# Antibody Fv substitutions against a putative oxidoreductase from Microvirga

Target, the putative oxidoreductase: MASDPVETARAARERLVVRRRGLLDDIASMEKISIDDALDLKIVQDAIDVVDRSIEEEHAQRSRLYDAVDESGSEARPL

Starting Fv, with each chain numbered sequentially: VH: QVQLQQSGPDVVRPGVSVKISCKGSGYTFANYYMHWVKQSHAKSLEWIGVIKPSKGSAKYNQKFKGKAAITVDKSSSTAYLELARLTSEDSAIYYCASDKSNYRFKYWGQGTSVTVSS VL: DIVLTQSPATLSVTPGDSVSLSCRASQTVFPFFHWYQQKSHESPRLLIKYANILESGIPSRFSGSGSGTDFTLSINSVETEDFGMYFCQQVFSEPPTFGAGTKLELK

A model of the two together, with the target as the first chain:
Amino acid sequence: MASDPVETARAARERLVVRRRGLLDDIASMEKISIDDALDLKIVQDAIDVVDRSIEEEHAQRSRLYDAVDESGSEARPL
Amino acid sequence: QVQLQQSGPDVVRPGVSVKISCKGSGYTFANYYMHWVKQSHAKSLEWIGVIKPSKGSAKYNQKFKGKAAITVDKSSSTAYLELARLTSEDSAIYYCASDKSNYRFKYWGQGTSVTVSS
Amino acid sequence: DIVLTQSPATLSVTPGDSVSLSCRASQTVFPFFHWYQQKSHESPRLLIKYANILESGIPSRFSGSGSGTDFTLSINSVETEDFGMYFCQQVFSEPPTFGAGTKLELK
């Protein structure tokens, strides 16, 4: 299947979530947490947030197209 | 002070195996990830694999499965890289690298040269 | 595997020059991207982590920028101790991969 931007973003998100879980597991076993450990977690979370915003923007774009079809009362135009 | 001390250079014949050591000091060995990286003269750095001694099992770059074996001896704070069935393509400098994070490589050993002579 | 393409392969400069080294990833690596320096007969040294964060102990003349697929290492006013190889690395996708390097050398 040719890459779908939403599916590509979801695949990236899954990888980031697995990484976050691994970081949290490592941190939970530490006696001391350093600034670098907090940085690692922040970087992963920020990347997840960027991906989530990209998915939300794609869904909003698709919703606006759907609403345009409803207002015209005609068949949906192919995307 | 974190230090990684690797074993000395090896010159070997094709078809044998070698085992490289990397001794870590100045940190809790079991809690740091230990990576192995290959650097050939004609090529950039290639990641071989990683082990976290507290977790026990190694993960490998698919390219090196069947070639490389990564182990640790926690009592001596030493990681090992064994390379099997050597060919001239295995001639390289091999580095160990370590960090608390699996995704940063802050500390590096001095490198171990492996030369496979025909 | 994610391919990192460094350019140029070689930069010939005079001390005091300011330079930029490029690295492009075959797909987004977000900021999961590092720069290393390797001087002759030495192991690699981490310079910049997560695209733009200077590692402790690295001189401020080094800086990094970019995100996603296009990344730049900048050296403001090159010093003689800066000559050597520079490698980029992505750590977003396994296996982590490195670029082929840019050699910074005296003109």

All structures and binding effects here were computed rather than measured, and they may be mistaken.

## The light-chain surface

The first mutant combined light Phe32Tyr and light Lys49His. Predicted binding fell far below that of the baseline, the best design so far, which was initially the starting Fv. Light Phe32 had packed against target Leu16, Arg19, Ile43, Val44 and Ala47, while light Lys49 had formed a salt bridge with target Asp36. The mutant could not be placed reliably, but a hydroxyl in a largely nonpolar site and the loss of a positive charge were both plausible costs.

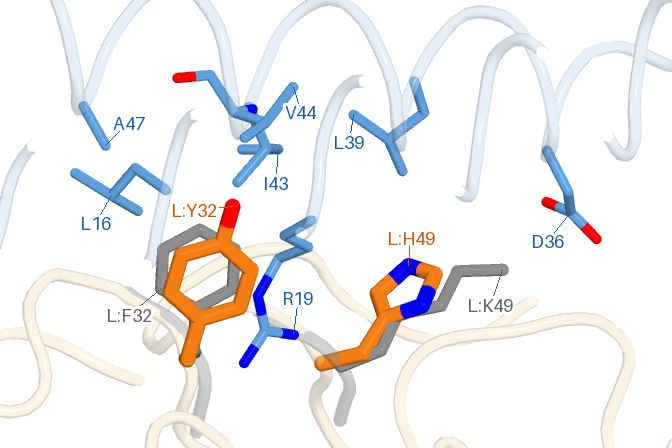
Light Phe32Tyr and Lys49His near target Leu16, Asp36 and Ile43, with old side chains gray, new ones orange and target residues blue. Only one of the repeated predictions is pictured each time, with dashes for its possible hydrogen bonds; the description keeps to bonds found in a majority of the models.

For light Phe92Leu with light Ser93Asp, modelled binding deteriorated. Light Leu92 kept the backbone hydrogen bond to target Arg19 but lost the ring's packing on target Ala12 and Leu16. Light Asp93 gained a salt bridge to target Arg15, which apparently did not offset the other changes.

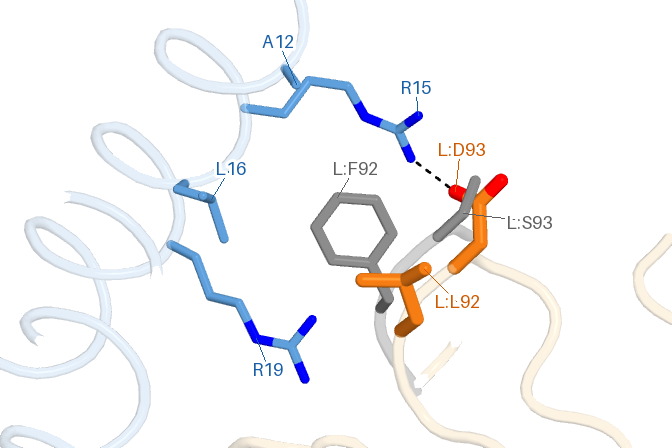
Light Phe92Leu and Ser93Asp beside target Ala12, Arg15, Leu16 and Arg19.

Together, light Phe30Pro, Tyr50Arg and Phe92Asn appeared highly detrimental to predicted binding. Light Phe30 had covered target Ala12, Ala47 and Val51, and light Tyr50 had lain against target Leu39 and Ile43 while hydrogen bonding to Asp40. No dependable structure emerged, and the simultaneous removal of three rings left the cause unresolved.

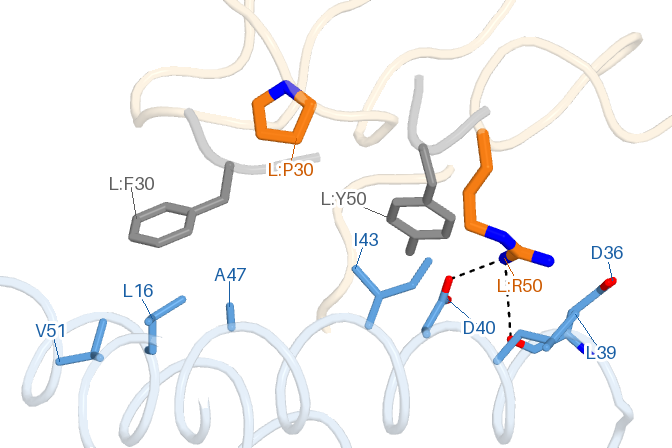
Light Tyr50Arg and Phe30Pro with target Leu39, Asp40, Ile43, Ala47 and Val51.

According to the prediction, the mutant carrying light Ile53Trp and Phe92Asp bound worse than the baseline. Light Trp53 reached only target Leu39, as isoleucine had. Light Asp92 traded nonpolar packing for a salt bridge and a backbone hydrogen bond with target Arg15. Again, pairing an acid with that arginine was not enough.

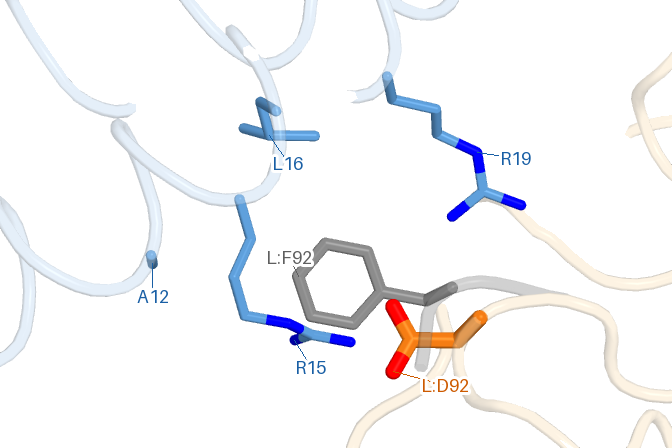
Light Phe92Asp among target Ala12, Arg15, Leu16 and Arg19.

## Where the heavy and light loops meet the target helices

With heavy Ser101Ala and light Phe32Tyr, estimated affinity was much lower than the baseline's. Heavy Ala101 lacked the hydroxyl that had bonded to target Asp40. Light Tyr32 retained target Arg19 and Ile43 but lost Leu16, Val44 and Ala47, suggesting that its own hydroxyl kept the ring from seating fully.

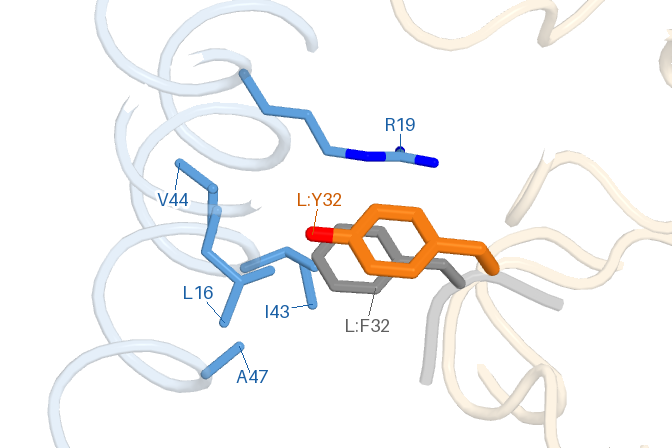
Light Phe32Tyr with target Leu16, Arg19, Ile43, Val44 and Ala47.

After heavy Tyr103Arg, light Phe30Tyr and light Ser93Thr, the binder showed a large loss in predicted affinity. Heavy Tyr103 had rested on target Arg19, so an arginine there risked repulsion, while light Tyr30 added a polar group to a nonpolar contact. Light Ser93 had only grazed the target. The modelled complex was too uncertain to test either explanation.

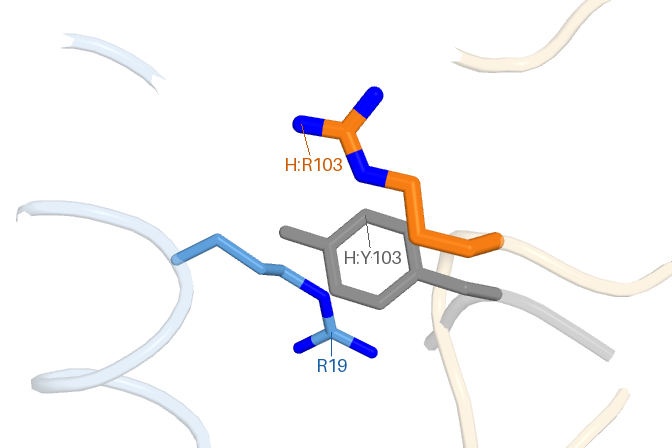
Heavy Tyr103Arg beside target Arg19.

Computed binding stayed about level with heavy Lys100Arg, light Phe92Met and light Ser93Lys. Heavy Arg100 preserved lysine's packing on target Met30 and salt bridge to Asp37, and added a hydrogen bond to the backbone of target Lys32. Light Met92 lost the ring's packing, and light Lys93 hardly reached target Arg15. Gains and losses may have cancelled, and the baseline was retained.

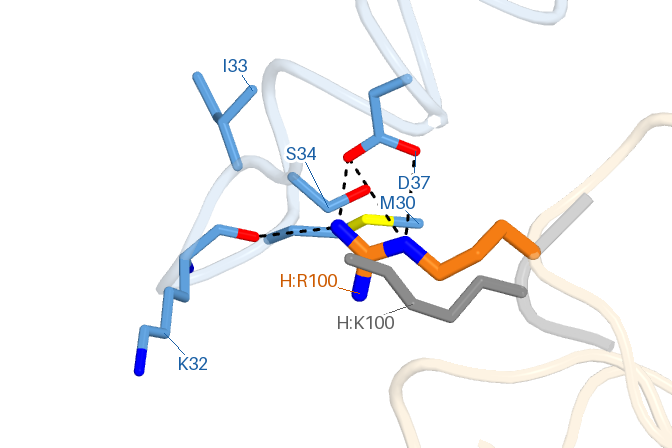
Heavy Lys100Arg near target Met30, Lys32 and Asp37.

For heavy Tyr33Arg, light Phe30Leu and light Tyr50Phe, modelled binding deteriorated sharply. Heavy Tyr33 had both packed on and hydrogen bonded to target Asp26. The light-chain substitutions removed the ring facing target Ala47 and Val51 and the hydroxyl bonded to target Asp40. Without a credible binding geometry, their effects could not be separated.

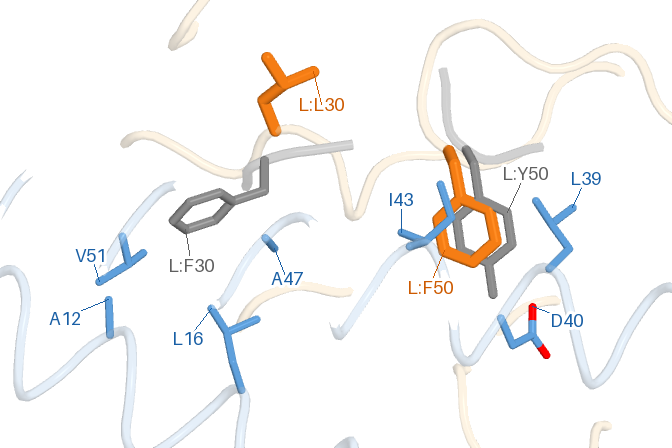
Light Tyr50Phe and Phe30Leu with target Leu39, Asp40, Ile43, Ala47 and Val51.

The combination of heavy Lys52Arg, heavy Tyr103Leu and light Phe32Val appeared very damaging to predicted binding. Heavy Arg52 kept the charge that had paired with target Asp26, but the other substitutions removed rings beside target Arg19. Valine was probably too small for the site of light Phe32, although no trustworthy structure was available to show this.

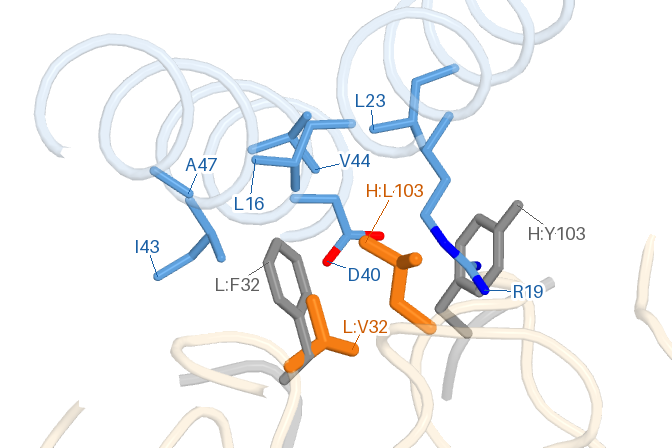
Heavy Tyr103Leu and light Phe32Val near target Leu16, Arg19, Ile43 and Val44.

The prediction had the mutant with heavy Tyr33Asp, light Pro31Phe and light Ile53Arg binding less well than the baseline. Heavy Asp33 lost contact with target Asp26, as did heavy Lys52 and Lys55, consistent with one acid repelling another. Light Phe31 gave up proline's packing on target Ile43. Light Arg53 still touched target Leu39 but brought its positive charge near target Lys42.

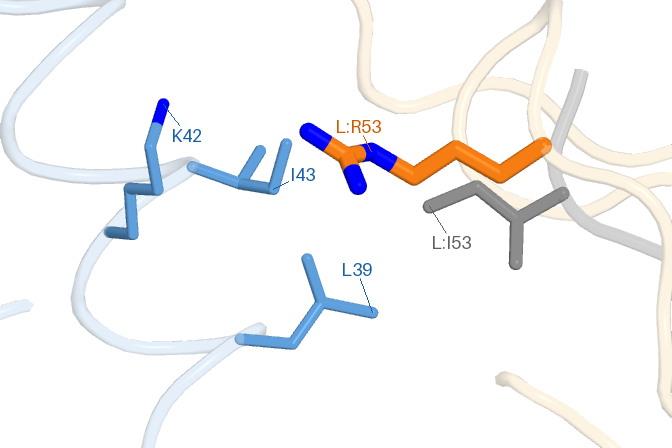
Light Ile53Arg beside target Leu39, Lys42 and Ile43.

Affinity with heavy Lys52His and light Phe32Glu was estimated to be far below the baseline's. Mostly neutral histidine was unlikely to reproduce the salt bridge from heavy Lys52 to target Asp26. Light Glu32 put a charge where the partners, apart from target Arg19, were nonpolar. Both explanations remained tentative because the complex could not be modelled with confidence.

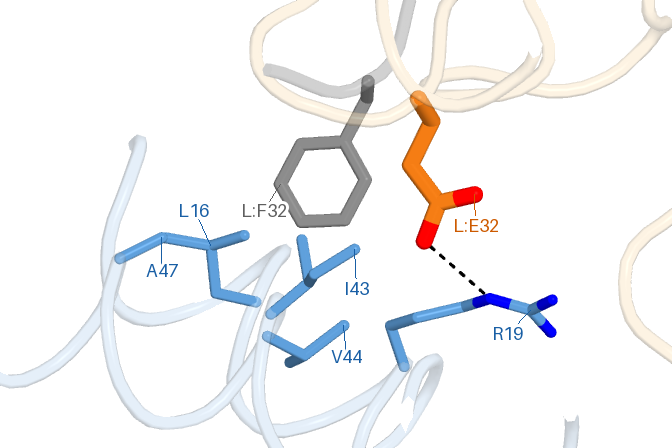
Light Phe32Glu with target Leu16, Arg19, Ile43, Val44 and Ala47.

Following light Phe32Tyr and Ser93Asn, predicted affinity declined. Light Asn93 gained a hydrogen bond to target Arg15, but light Tyr32 again lost target Leu16, Val44 and Ala47. Every mutant containing this tyrosine had fared poorly, which suggested a preference for phenylalanine even though the substitution was never tested alone.

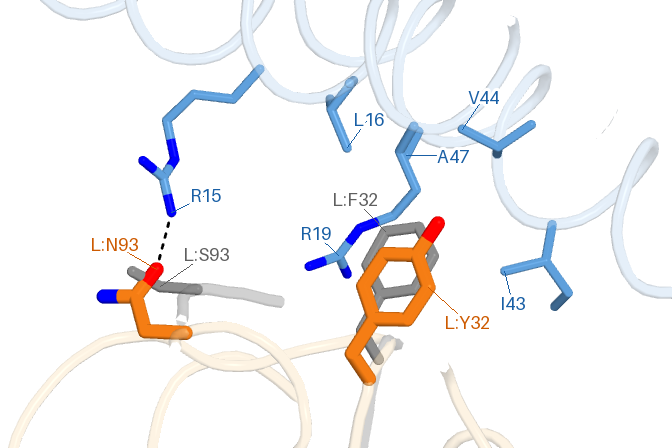
Light Phe32Tyr and Ser93Asn near target Arg15, Leu16, Arg19 and Ile43.

## Around the target loop from Met30 to Ser34

Computed binding went down with heavy Tyr33His, heavy Lys100Met and light Tyr50Ile. Heavy His33 only brushed target Asp26. Heavy Met100 packed against target Asp26, Ile27, Met30 and Asp37 but could not form a salt bridge. Light Ile50 kept target Ile43 while losing Leu39 and the hydrogen bond to Asp40. The added packing seemed a poor exchange for polar partners of the target's aspartates.

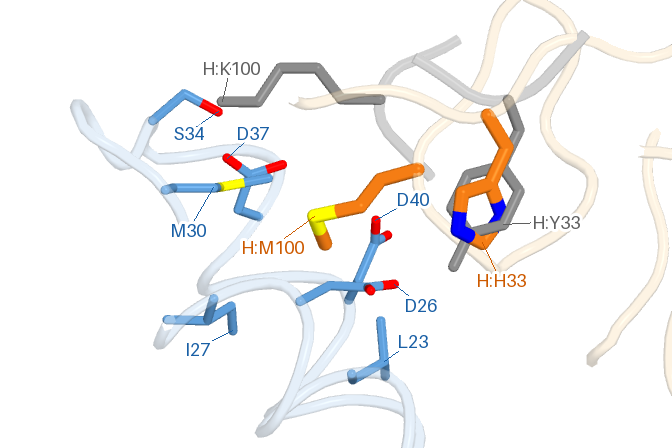
Heavy Lys100Met and Tyr33His near target Asp26, Ile27, Met30 and Asp37.

For heavy Asn31Glu with heavy Lys100Arg, modelled binding improved, and this mutant became the baseline. Heavy Asn31 had made no lasting contact, whereas the longer glutamate packed on target Met30 and hydrogen bonded to the backbone of target Glu31, despite that residue's like charge. Heavy Arg100 again reached the backbone of target Lys32 while holding Met30 and Asp37. A firmer grip on this loop plausibly explained the gain, though neither substitution was isolated. Elsewhere, heavy Asn102 gained a hydrogen bond to target Arg19, and heavy Tyr103 and light Phe92 lost packing.

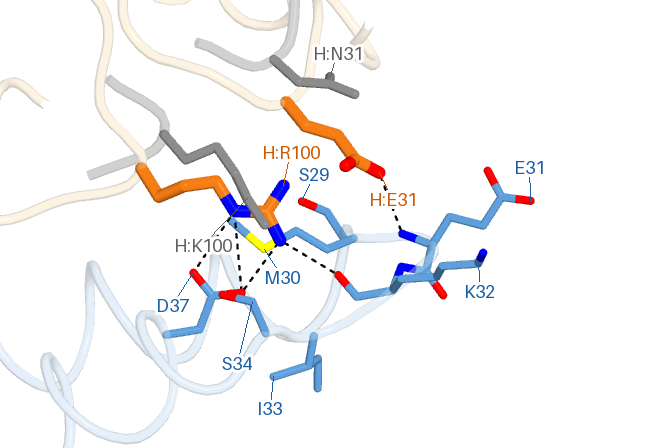
Heavy Lys100Arg and Asn31Glu beside target Met30, Glu31, Lys32 and Asp37.

## The third heavy-chain loop and the interface rim

Added to that baseline, heavy Ser101Thr and Asn102Pro appeared to matter little for predicted binding and were not kept. They removed hydrogen bonds to target Asp40 and Arg19, respectively. Either those bonds were worth little, or added packing by light Phe30 and Phe92 compensated.

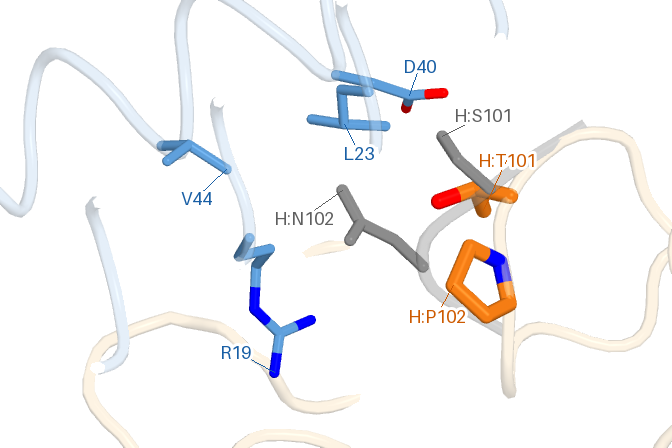
Heavy Ser101Thr and Asn102Pro near target Arg19, Leu23 and Asp40.

According to the prediction, the mutant with heavy Asn102Ser and Arg104Val bound much like the baseline, which stayed in place. Heavy Ser102 lost the hydrogen bond to target Arg19, and heavy Val104 gave up salt bridges to target Asp36 and Asp40. Such bridges may contribute little when the cost of stripping water from the charges offsets their attraction.

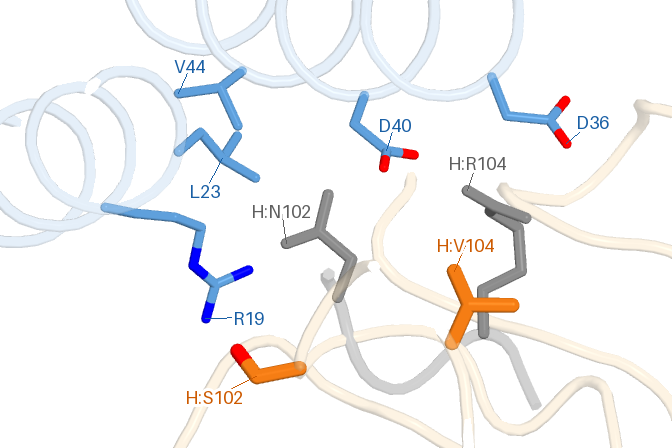
Heavy Arg104Val and Asn102Ser near target Arg19, Asp36 and Asp40.

With heavy Ala30Thr, heavy Arg104Val and light Asn52Lys, estimated affinity was higher than the baseline's, and all three were kept. Neither heavy position 30 nor light position 52 steadily touched the target before or after, and heavy Val104 merely grazed target Asp40. Packing increased between heavy Arg100 and target Asp37, heavy Asn102 and target Asp40, and light Phe92 and target Arg15. The substituted residues' own contacts did not explain the gain.

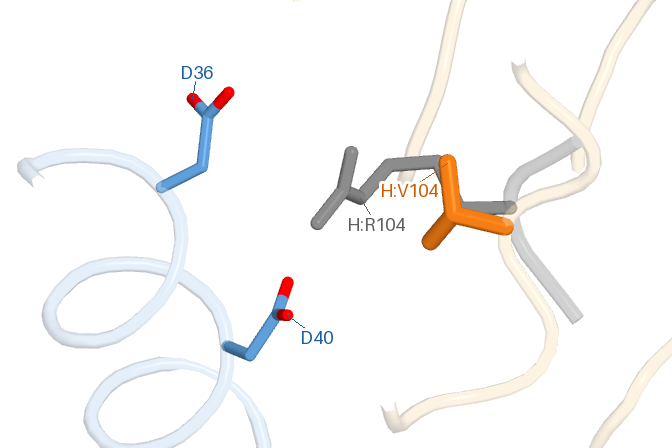
Heavy Arg104Val beside target Asp36 and Asp40.

## The interface as a whole

The best design carried heavy Ala30Thr, Asn31Glu, Lys100Arg and Arg104Val, together with light Asn52Lys. Its interface was modelled with confidence, and its predicted binding was far better than that of the starting Fv.

Final Fv: VH: QVQLQQSGPDVVRPGVSVKISCKGSGYTFTEYYMHWVKQSHAKSLEWIGVIKPSKGSAKYNQKFKGKAAITVDKSSSTAYLELARLTSEDSAIYYCASDRSNYVFKYWGQGTSVTVSS VL: DIVLTQSPATLSVTPGDSVSLSCRASQTVFPFFHWYQQKSHESPRLLIKYAKILESGIPSRFSGSGSGTDFTLSINSVETEDFGMYFCQQVFSEPPTFGAGTKLELK

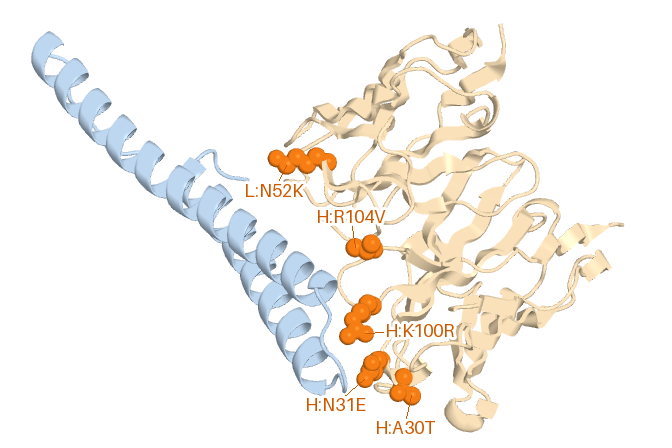
The final complex, with the target pale blue, the binder pale orange and side chains that differ from the start as orange spheres.

The predictions favored aromatic side chains against the target's nonpolar helical surface: light Phe32 among Leu16, Ile43, Val44 and Ala47, light Phe30 over Ala47 and Val51, and light Tyr50 across Leu39 and Ile43. They favored hydrogen-bond donors or positive charges at the target's aspartates, with heavy Tyr33 and Lys52 at Asp26, light Lys49 at Asp36, heavy Arg100 at Asp37 and light Tyr50 at Asp40. At the target loop, they favored the long side chains of heavy Glu31 and Arg100, which packed on Met30 and bonded to the backbone. Heavy positions 101, 102 and 104 were more tolerant.

Because substitutions always came in groups, the warnings apply most securely to combinations. The predictions disfavored mutants that put a polar or smaller residue at light 32, replaced light Phe30, light Tyr50 or heavy Tyr33, brought like charges near target Asp26 and Lys42, or gave up nonpolar packing while gaining a polar contact with target Arg15.